# Designing a nanobody against a zinc-ribbon protein

The nanobody covers a mixed surface on a zinc-ribbon 15 domain-containing protein from Alphaproteobacteria. Strands contribute cysteines and several small residues, helices add leucine, tryptophan and histidine, and loops present hydrophobic side chains alongside serine and arginine. Nothing here is measured: all structures and effects on binding are a model's predictions.

Target sequence: MVANFNRLDDLRLASMNVKAECGNCGHVGIVDGPKLWRWFAIHRWDATMTKVADHMRCSVCRRHPTMLTPTETSPSMDFGPCSEAEWKAVVARLRR

Starting nanobody: EVQLLESGGGEVQPGGSLRLSCAASGFTFSSSTMSWYRQAPGKQREWVSTISSDGSTNYAESVKGRFTISRDNAKNTLYLQMSSLRAEDTAVYYCAKIVNNWILDGEDGDDYNYWGQGTLVTVKP

Predicted structure:
Amino acid sequence: MVANFNRLDDLRLASMNVKAECGNCGHVGIVDGPKLWRWFAIHRWDATMTKVADHMRCSVCRRHPTMLTPTETSPSMDFGPCSEAEWKAVVARLRR
Amino acid sequence: EVQLLESGGGEVQPGGSLRLSCAASGFTFSSSTMSWYRQAPGKQREWVSTISSDGSTNYAESVKGRFTISRDNAKNTLYLQMSSLRAEDTAVYYCAKIVNNWILDGEDGDDYNYWGQGTLVTVKP
Repeated sequence: MVANFNRLDDLRLASMNVKAECGNCGHVGIVDGPKLWRWFAIHRWDATMTKVADHMRCSVCRRHPTMLTPTETSPSMDFGPCSEAEWKAVVARLRR
Repeated sequence: EVQLLESGGGEVQPGGSLRLSCAASGFTFSSSTMSWYRQAPGKQREWVSTISSDGSTNYAESVKGRFTISRDNAKNTLYLQMSSLRAEDTAVYYCAKIVNNWILDGEDGDDYNYWGQGTLVTVKP
């Protein structure tokens, strides 16, 4: 069976990351897939891969990625929370 | 500590050329994505050009064909060769080290990029 990566959940289960490409400025980044899944989960956003780009912006030019593809390549840097304390703080803010 | 120091700005006539430099230190330059931005008076900062660690380049439409970004990894220096300058190119130009990754909705997220102090380019009317 061809691996079916329709959702961030599928990437998390397969320990896959996300290669994000900006069609405007050419920026390419590898995002931690399980961490991205968790971010969507705590925000209760639609984790369908076709919807993931809507919540991401290029750190260079601020546009949405034009391509999101699964990859085994390790992320170069993290985004967002760096510790469980920071994760808890975000959840607390969201549940106010 | 990341340090970025721009130089090469000045006054120039329309149609003229300038070459900006950015001396970098405090990080592994050869593995970093580097960009130029500019900010004209009363306007928001805008992206000009980016060069990736593999040498791939991209340009804003407004400067494509007139500006060339380059890097010298041996000298830890980023360059912007500007030609056919126009009045609308007048701005403070900033060198930036892109602390990669994508900005997610829901962050308090400012850019985590490192910026130089800028160098002024003035194209006389």

Numbering runs sequentially along each chain, without an antibody scheme. At the start, the binder's third complementarity-determining region (CDR3) makes most of the contacts, while its framework residues Y37 and W47 rest on target V60. Substitutions always refer to the binder. Each mutant is made from and compared with the current lead, initially the starting nanobody.

## N58D + V99I + L104F

N58D + V99I + L104F gives a predicted loss and is set aside. In the current lead, N58 hydrogen-bonds to the backbone of target C25, V99 touches target M77, and L104 lies against target L36, W39 and F79. The mutant adds charge and bulk, but the model cannot place it reliably, so the cause remains open.

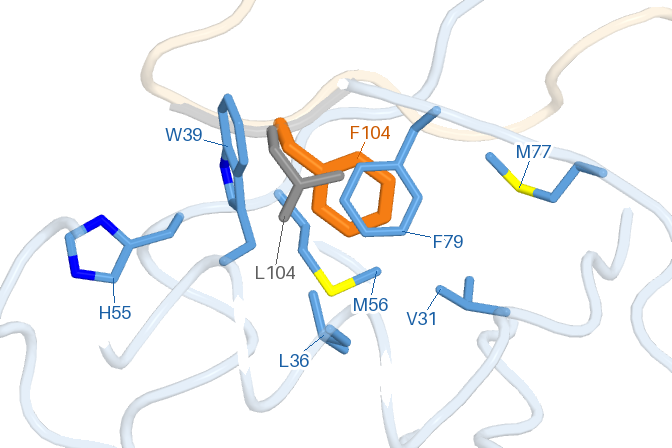
L104F, with the old side chain in gray, the new one in orange, and target residues including L36, W39 and F79 in blue. Only one of the repeated predictions is pictured each time, with dashes for its possible hydrogen bonds; only those that persist from model to model count as bonds in the text.

## W102A + D105Q

With W102A + D105Q, predicted binding is reduced, and the current lead stays. Binder W102 fills a pocket that includes target A20, C22, M56, C58 and P65, while binder D105 hydrogen-bonds to target H55. The mutant's placement is uncertain, but alanine would probably leave much of that pocket empty.

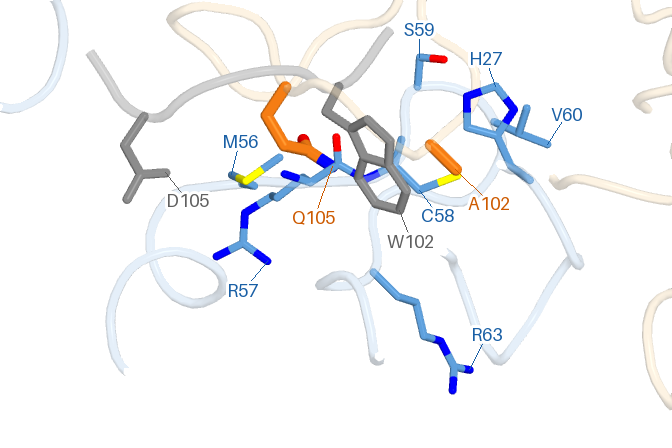
W102A + D105Q laid onto the earlier design's pose, near target H27, M56, R57 and C58.

## N58T + N101Y + G106M

The predicted effect of N58T + N101Y + G106M is negative, so none is kept. Beforehand, binder N58 contacts target C25, binder N101 contacts target S59 and M77, and binder G106 grazes target W39, H43, W45 and R93. Tyrosine and methionine may need more room than is available, though there is no dependable structure to check.

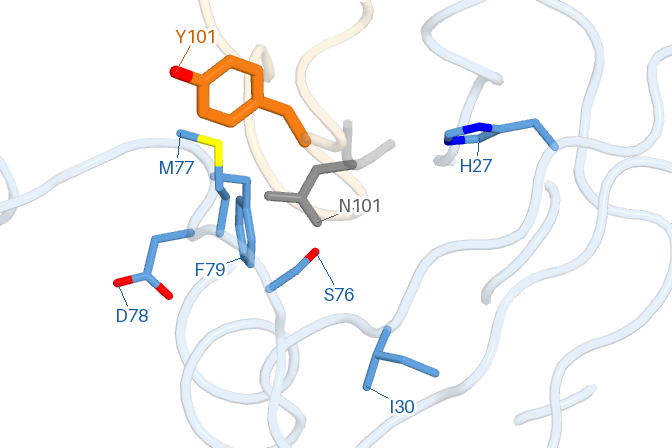
N101Y laid onto the earlier design's pose, near target H27, S76 and M77.

## N101D + W102F + L104I

N101D + W102F + L104I leaves predicted binding about unchanged and is not adopted. In CDR3, D101 gains a hydrogen bond to target H27, F102 occupies the tryptophan's pocket, and I104 trades target W39 for M56. Elsewhere, binder Y37 loses its hold on target V60. Gains and losses may be cancelling.

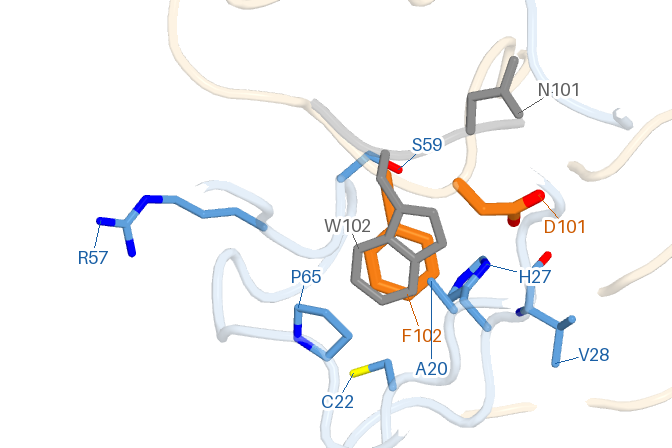
W102F + N101D with target A20, C22, H27, S59 and P65.

## N101D + G109E

N101D + G109E produces a predicted gain and becomes the current lead. Where N101 leaned on target M77, D101 hydrogen-bonds to target H27 and S76 and pairs its backbone with that of target S59. Binder G109 had no lasting contact, whereas E109 forms a salt bridge with target R62, which framework Y37 and W47 now also reach. Carboxylates suit such hydrogen-bond donors and positive charges, so either substitution could contribute.

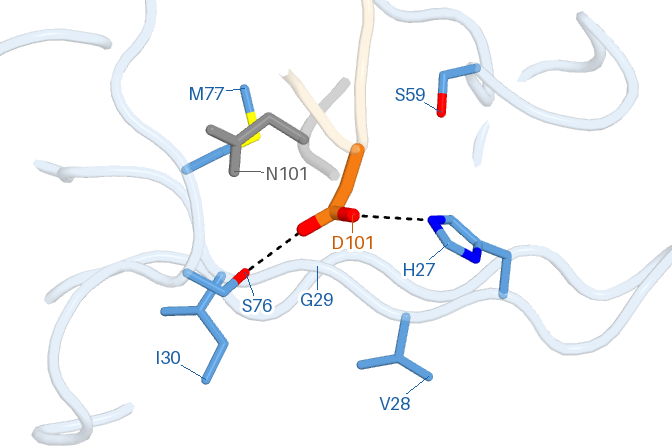
N101D with target H27, G29, S59 and S76.

## W102Q + E107P

W102Q + E107P makes the modelled interaction much weaker and is dropped. Binder W102 sits among target A20, C22, M56 and P65, and binder E107 lies against target W39 and F79. No reliable complex emerges for the mutant. Polar glutamine is plausibly a poor replacement for a buried ring, and proline may also distort CDR3.

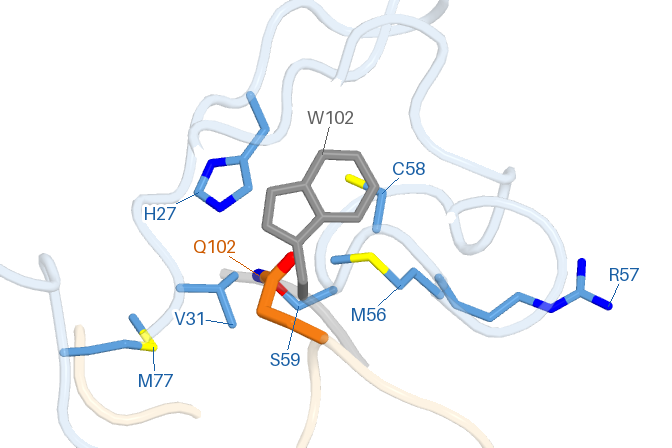
W102Q with target H27, M56, R57 and C58.

## N100T + L104V

The predicted effect of N100T + L104V is roughly neutral, and the current lead stands. Binder T100 keeps a backbone hydrogen bond to target S59 but gives up target M77, D78 and F79. The shorter V104 retains target L36 and F79 while losing W39 and M56. These contacts may be dispensable, or offset by new ones such as binder W47 against target C61.

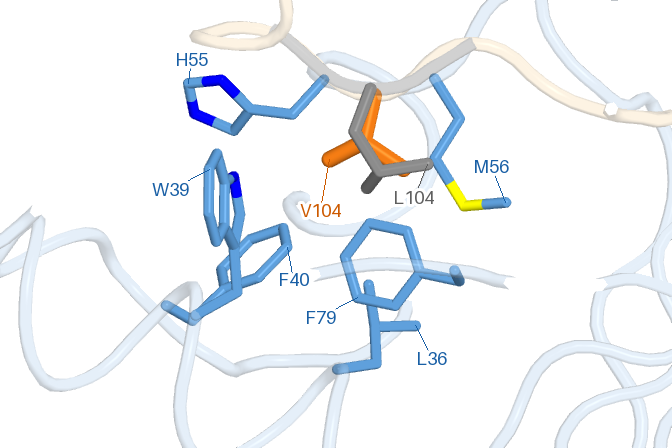
L104V with target L36, W39, M56 and F79.

## N100W + G106I

The N100W + G106I mutant is less likely to bind, by the model, and is discarded. Binder N100 lies along the target's M77–F79 loop, and binder G106 brushes target W39 and its neighbours. Both replacements are larger, and isoleucine restricts a backbone that glycine leaves flexible. Crowding or strain is possible, but the new contacts cannot be assigned.

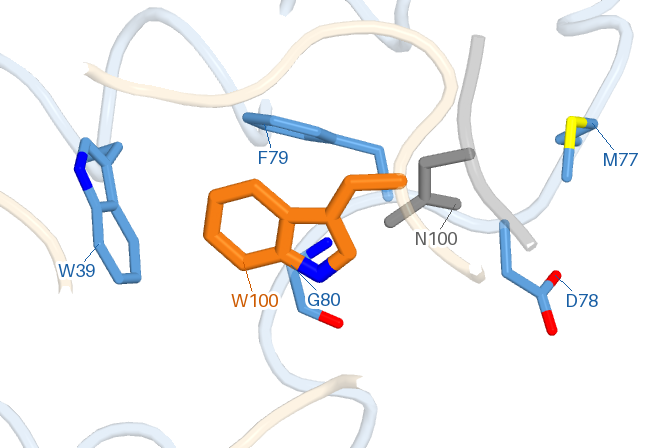
N100W with target W39, M77, D78 and F79.

## N58W + D101T

N58W + D101T brings no clear predicted gain or loss, so neither is carried forward. In CDR2, W58 adds target C25 to the asparagine's contacts with target V60 and C61. Binder T101 loses the hydrogen bonds to target H27 and S76 but preserves the backbone pairing with S59. Either the aspartate's bonds are not essential, or other contacts compensate.

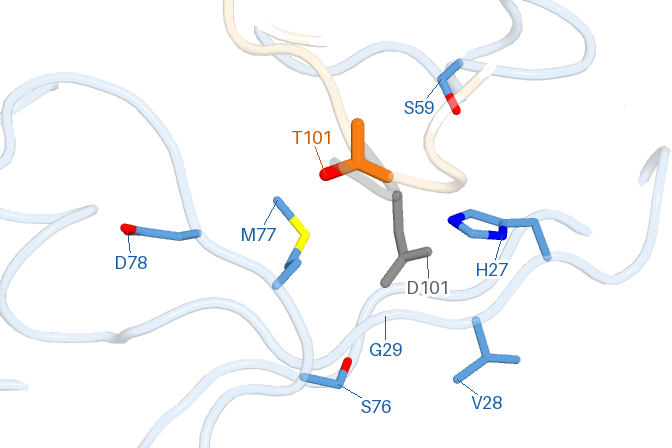
D101T with target H27, S59 and S76.

## D101N + D105F

D101N + D105F reduces predicted binding and is not retained. It removes two CDR3 carboxylates: D101, which bonds to target H27 and S76, and D105, which bonds to target H55 beside W45. The mutant's binding geometry is unresolved. Phenylalanine cannot replace the side-chain bond to H55, a plausible cost, although undoing N101D may matter too.

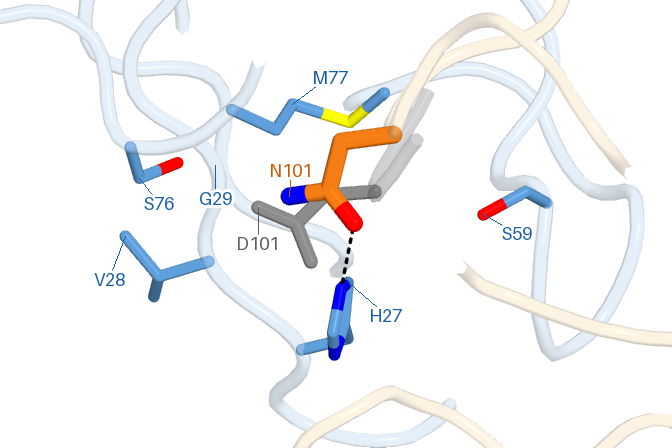
D101N with target H27, G29, S59 and S76.

## D101W + G106P + Y112M

A large predicted loss follows D101W + G106P + Y112M, leaving the current lead in place. These CDR3 substitutions replace the aspartate bonded to target H27 and S76, the glycine near target W39, and the tyrosine resting on target G80. The model finds no convincing arrangement. Proline could force a different loop shape, but its effect cannot be separated from the others.

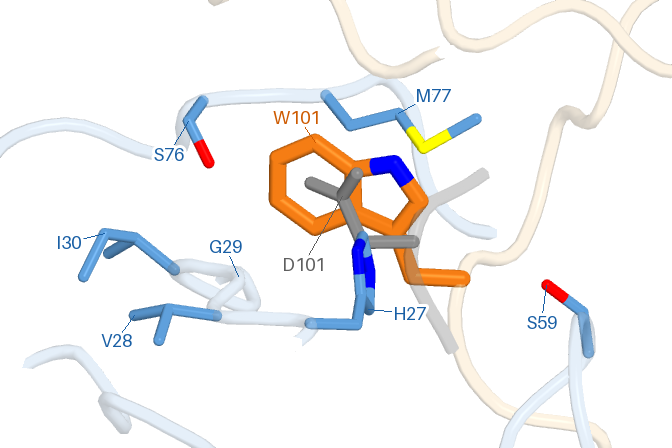
D101W with target H27, G29, S76 and M77.

## T50R + I103S

With T50R + I103S, predicted binding is greatly reduced, and the pair is rejected. T50 in CDR2 touches target V60, while I103 in CDR3 pairs its backbone with target R57 and rests against S59 and R62. Without a trustworthy mutant structure, we can only infer that serine sacrifices packing, or that a long, charged arginine fits poorly beside the valine.

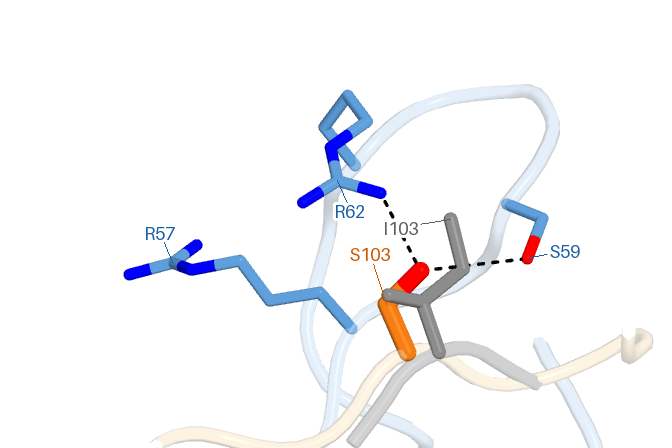
I103S with target R57, S59 and R62.

## D101V + I103W

The modelled interaction gets weaker with D101V + I103W, and neither is kept. Both residues maintain their backbone pairing, but V101 cannot make the side-chain hydrogen bonds to target H27 and S76. Binder W103 leans on target R57 instead of S59 and R62, and framework Y37 and W47 also lose target R62. Backbone pairing alone seems insufficient to preserve the fit.

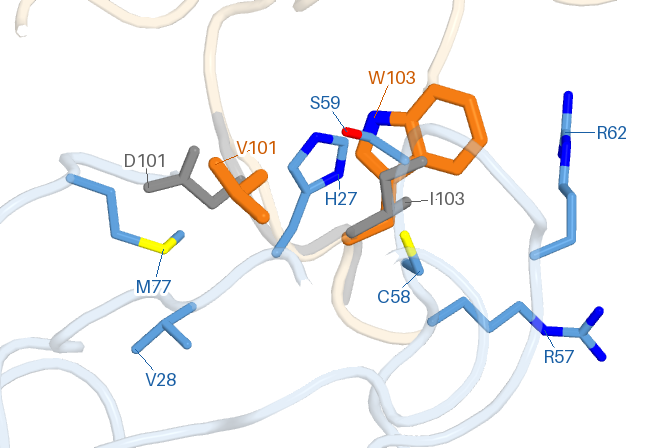
D101V + I103W with target H27, R57, S59 and R62.

## T33I + D54G + W102F

T33I + D54G + W102F gives a large predicted gain and becomes the current lead. In CDR1, T33 only skimmed target V60, whereas I33 sits against both V60 and H27. Binder F102 fills much the same pocket as tryptophan, without the hydrogen bond to target A20. Binder position 54, in CDR2, has no stable contact before or after, so contacts cannot explain any part it plays.

Better hydrophobic cover of target V60 is a reasonable explanation, but no substitution is isolated here. Recall that W102F also appears in an earlier mutant with little net change.

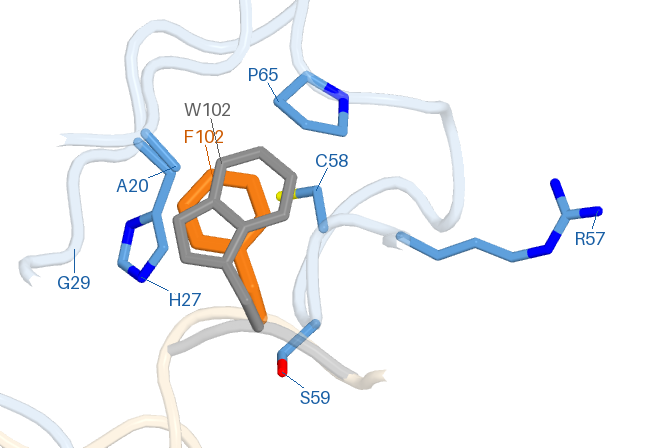
W102F with target A20, G29, C58 and P65.

## D101W + F102W + Y112M

For D101W + F102W + Y112M, the predicted effect is negative, and the current lead is retained. Binder W101 still touches target H27 but loses the hydrogen bond to it. Binder W102 stays in the pocket, exchanging target V28 and G29 for M77, and M112 lacks the tyrosine's contact with target G80. Any of these could contribute.

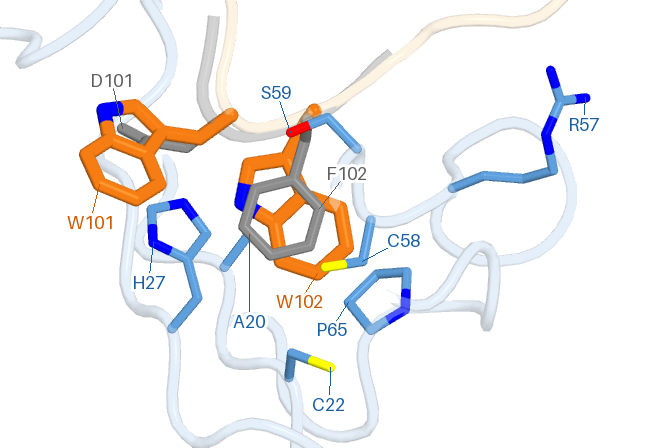
F102W + D101W with target A20, C22, H27 and S59.

## D101N + F102W

D101N + F102W results in a predicted loss and goes no further. Binder N101 bonds to target H27 through its backbone rather than its side chain, and no longer pairs backbone to backbone with target S59. Binder W102 remains extensively packed. The model thus prefers aspartate and phenylalanine together in this background, suggesting that a larger ring need not fit better.

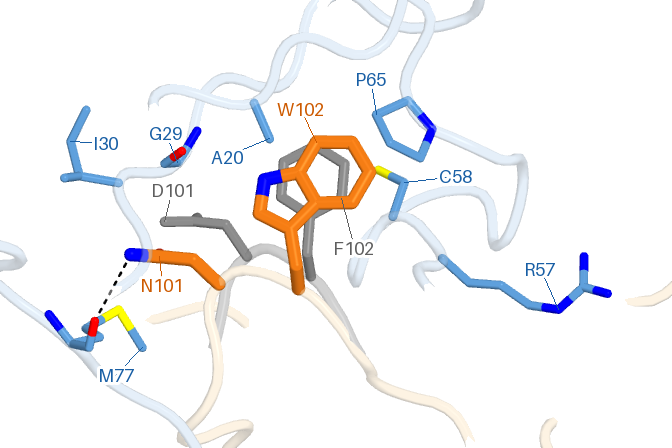
F102W + D101N with target A20, G29, C58 and M77.

## N100I + E107L

With N100I + E107L, predicted binding is improved, and this mutant becomes the current lead. Binder I100 keeps the backbone hydrogen bond to target S59 and contacts F79 in place of M77 and D78. Binder L107 touches target W39 and F79, just as glutamate did. Nonpolar side chains probably suit this aromatic patch because they are less costly to remove from water.

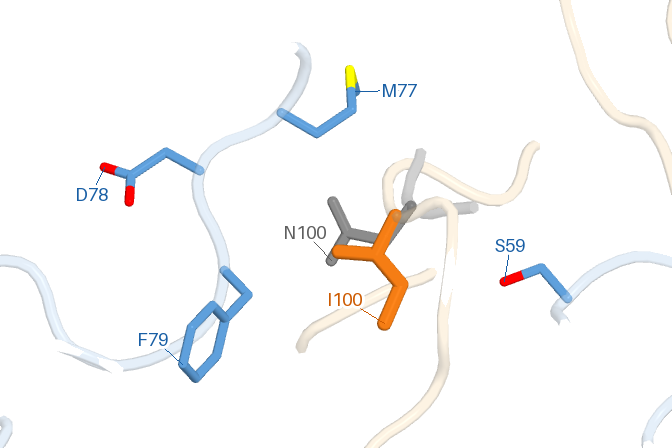
N100I with target S59, M77, D78 and F79.

## I33L + N58F + I103P

I33L + N58F + I103P is far less likely to bind, by the model, and is not adopted. Binder L33 keeps target V60 but loses H27. Binder F58 spreads over target C25, V60 and C61, giving up a hydrogen bond to the C61 backbone. Binder P103 retains a backbone bond to target R57 but loses R62. Proline has no amide hydrogen and may strain this segment, though the other substitutions could share the cost.

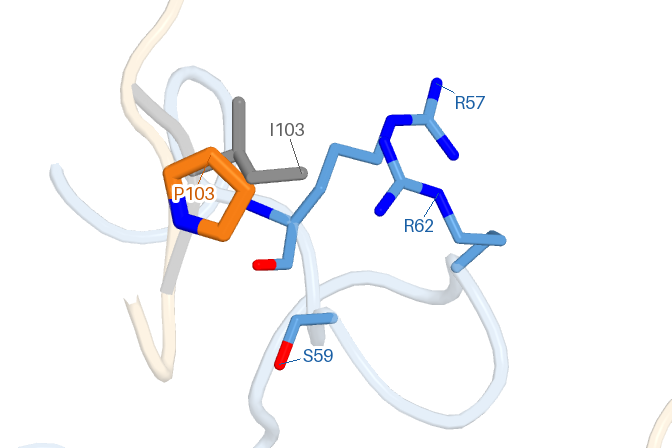
I103P with target R57, S59 and R62.

## The resulting design

The best design overall carries T33I + D54G + N100I + N101D + W102F + E107L + G109E. Its predicted binding is greatly improved over the start, and its interface is modelled with confidence.

Final sequence: EVQLLESGGGEVQPGGSLRLSCAASGFTFSSSIMSWYRQAPGKQREWVSTISSGGSTNYAESVKGRFTISRDNAKNTLYLQMSSLRAEDTAVYYCAKIVIDFILDGLDEDDYNYWGQGTLVTVKP

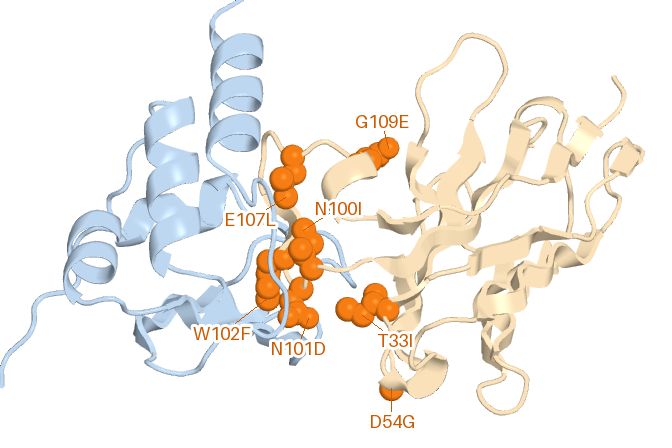
The whole final complex, with the target in pale blue, the binder in pale orange, and side chains that differ from the start as orange spheres.

## What this target wants from a binder

The predictions favor a CDR3 whose backbone at positions 101, 103 and 105 pairs with target S59, R57 and H55, respectively. Within this stretch they favor an aromatic ring at 102 for the pocket around target A20, C22, M56 and P65, with phenylalanine in the best combination. Isoleucine suits 103, and aspartates at 101 and 105 hydrogen-bond to target H27 and H55, although threonine at 101 is tolerated alongside N58W.

Around this core, the model favors aliphatic side chains at binder 100, 104 and 107 for the patch around target W39 and F79, and isoleucine at 33 against target H27 and V60. Binder T50 and S52 also cover target V60, N58 bonds to target C61, and framework Y37 and W47 hold target R62. The salt bridge from binder E109 is absent from the final interface, so it appears less dependable.

The predictions disfavor mutants with a small or polar residue at binder 102, serine, tryptophan or proline at 103, glutamine or phenylalanine at 105, arginine at 50, or a larger residue in place of G106. Because every mutant combines substitutions, these preferences are inferences about individual positions, and all await experimental testing.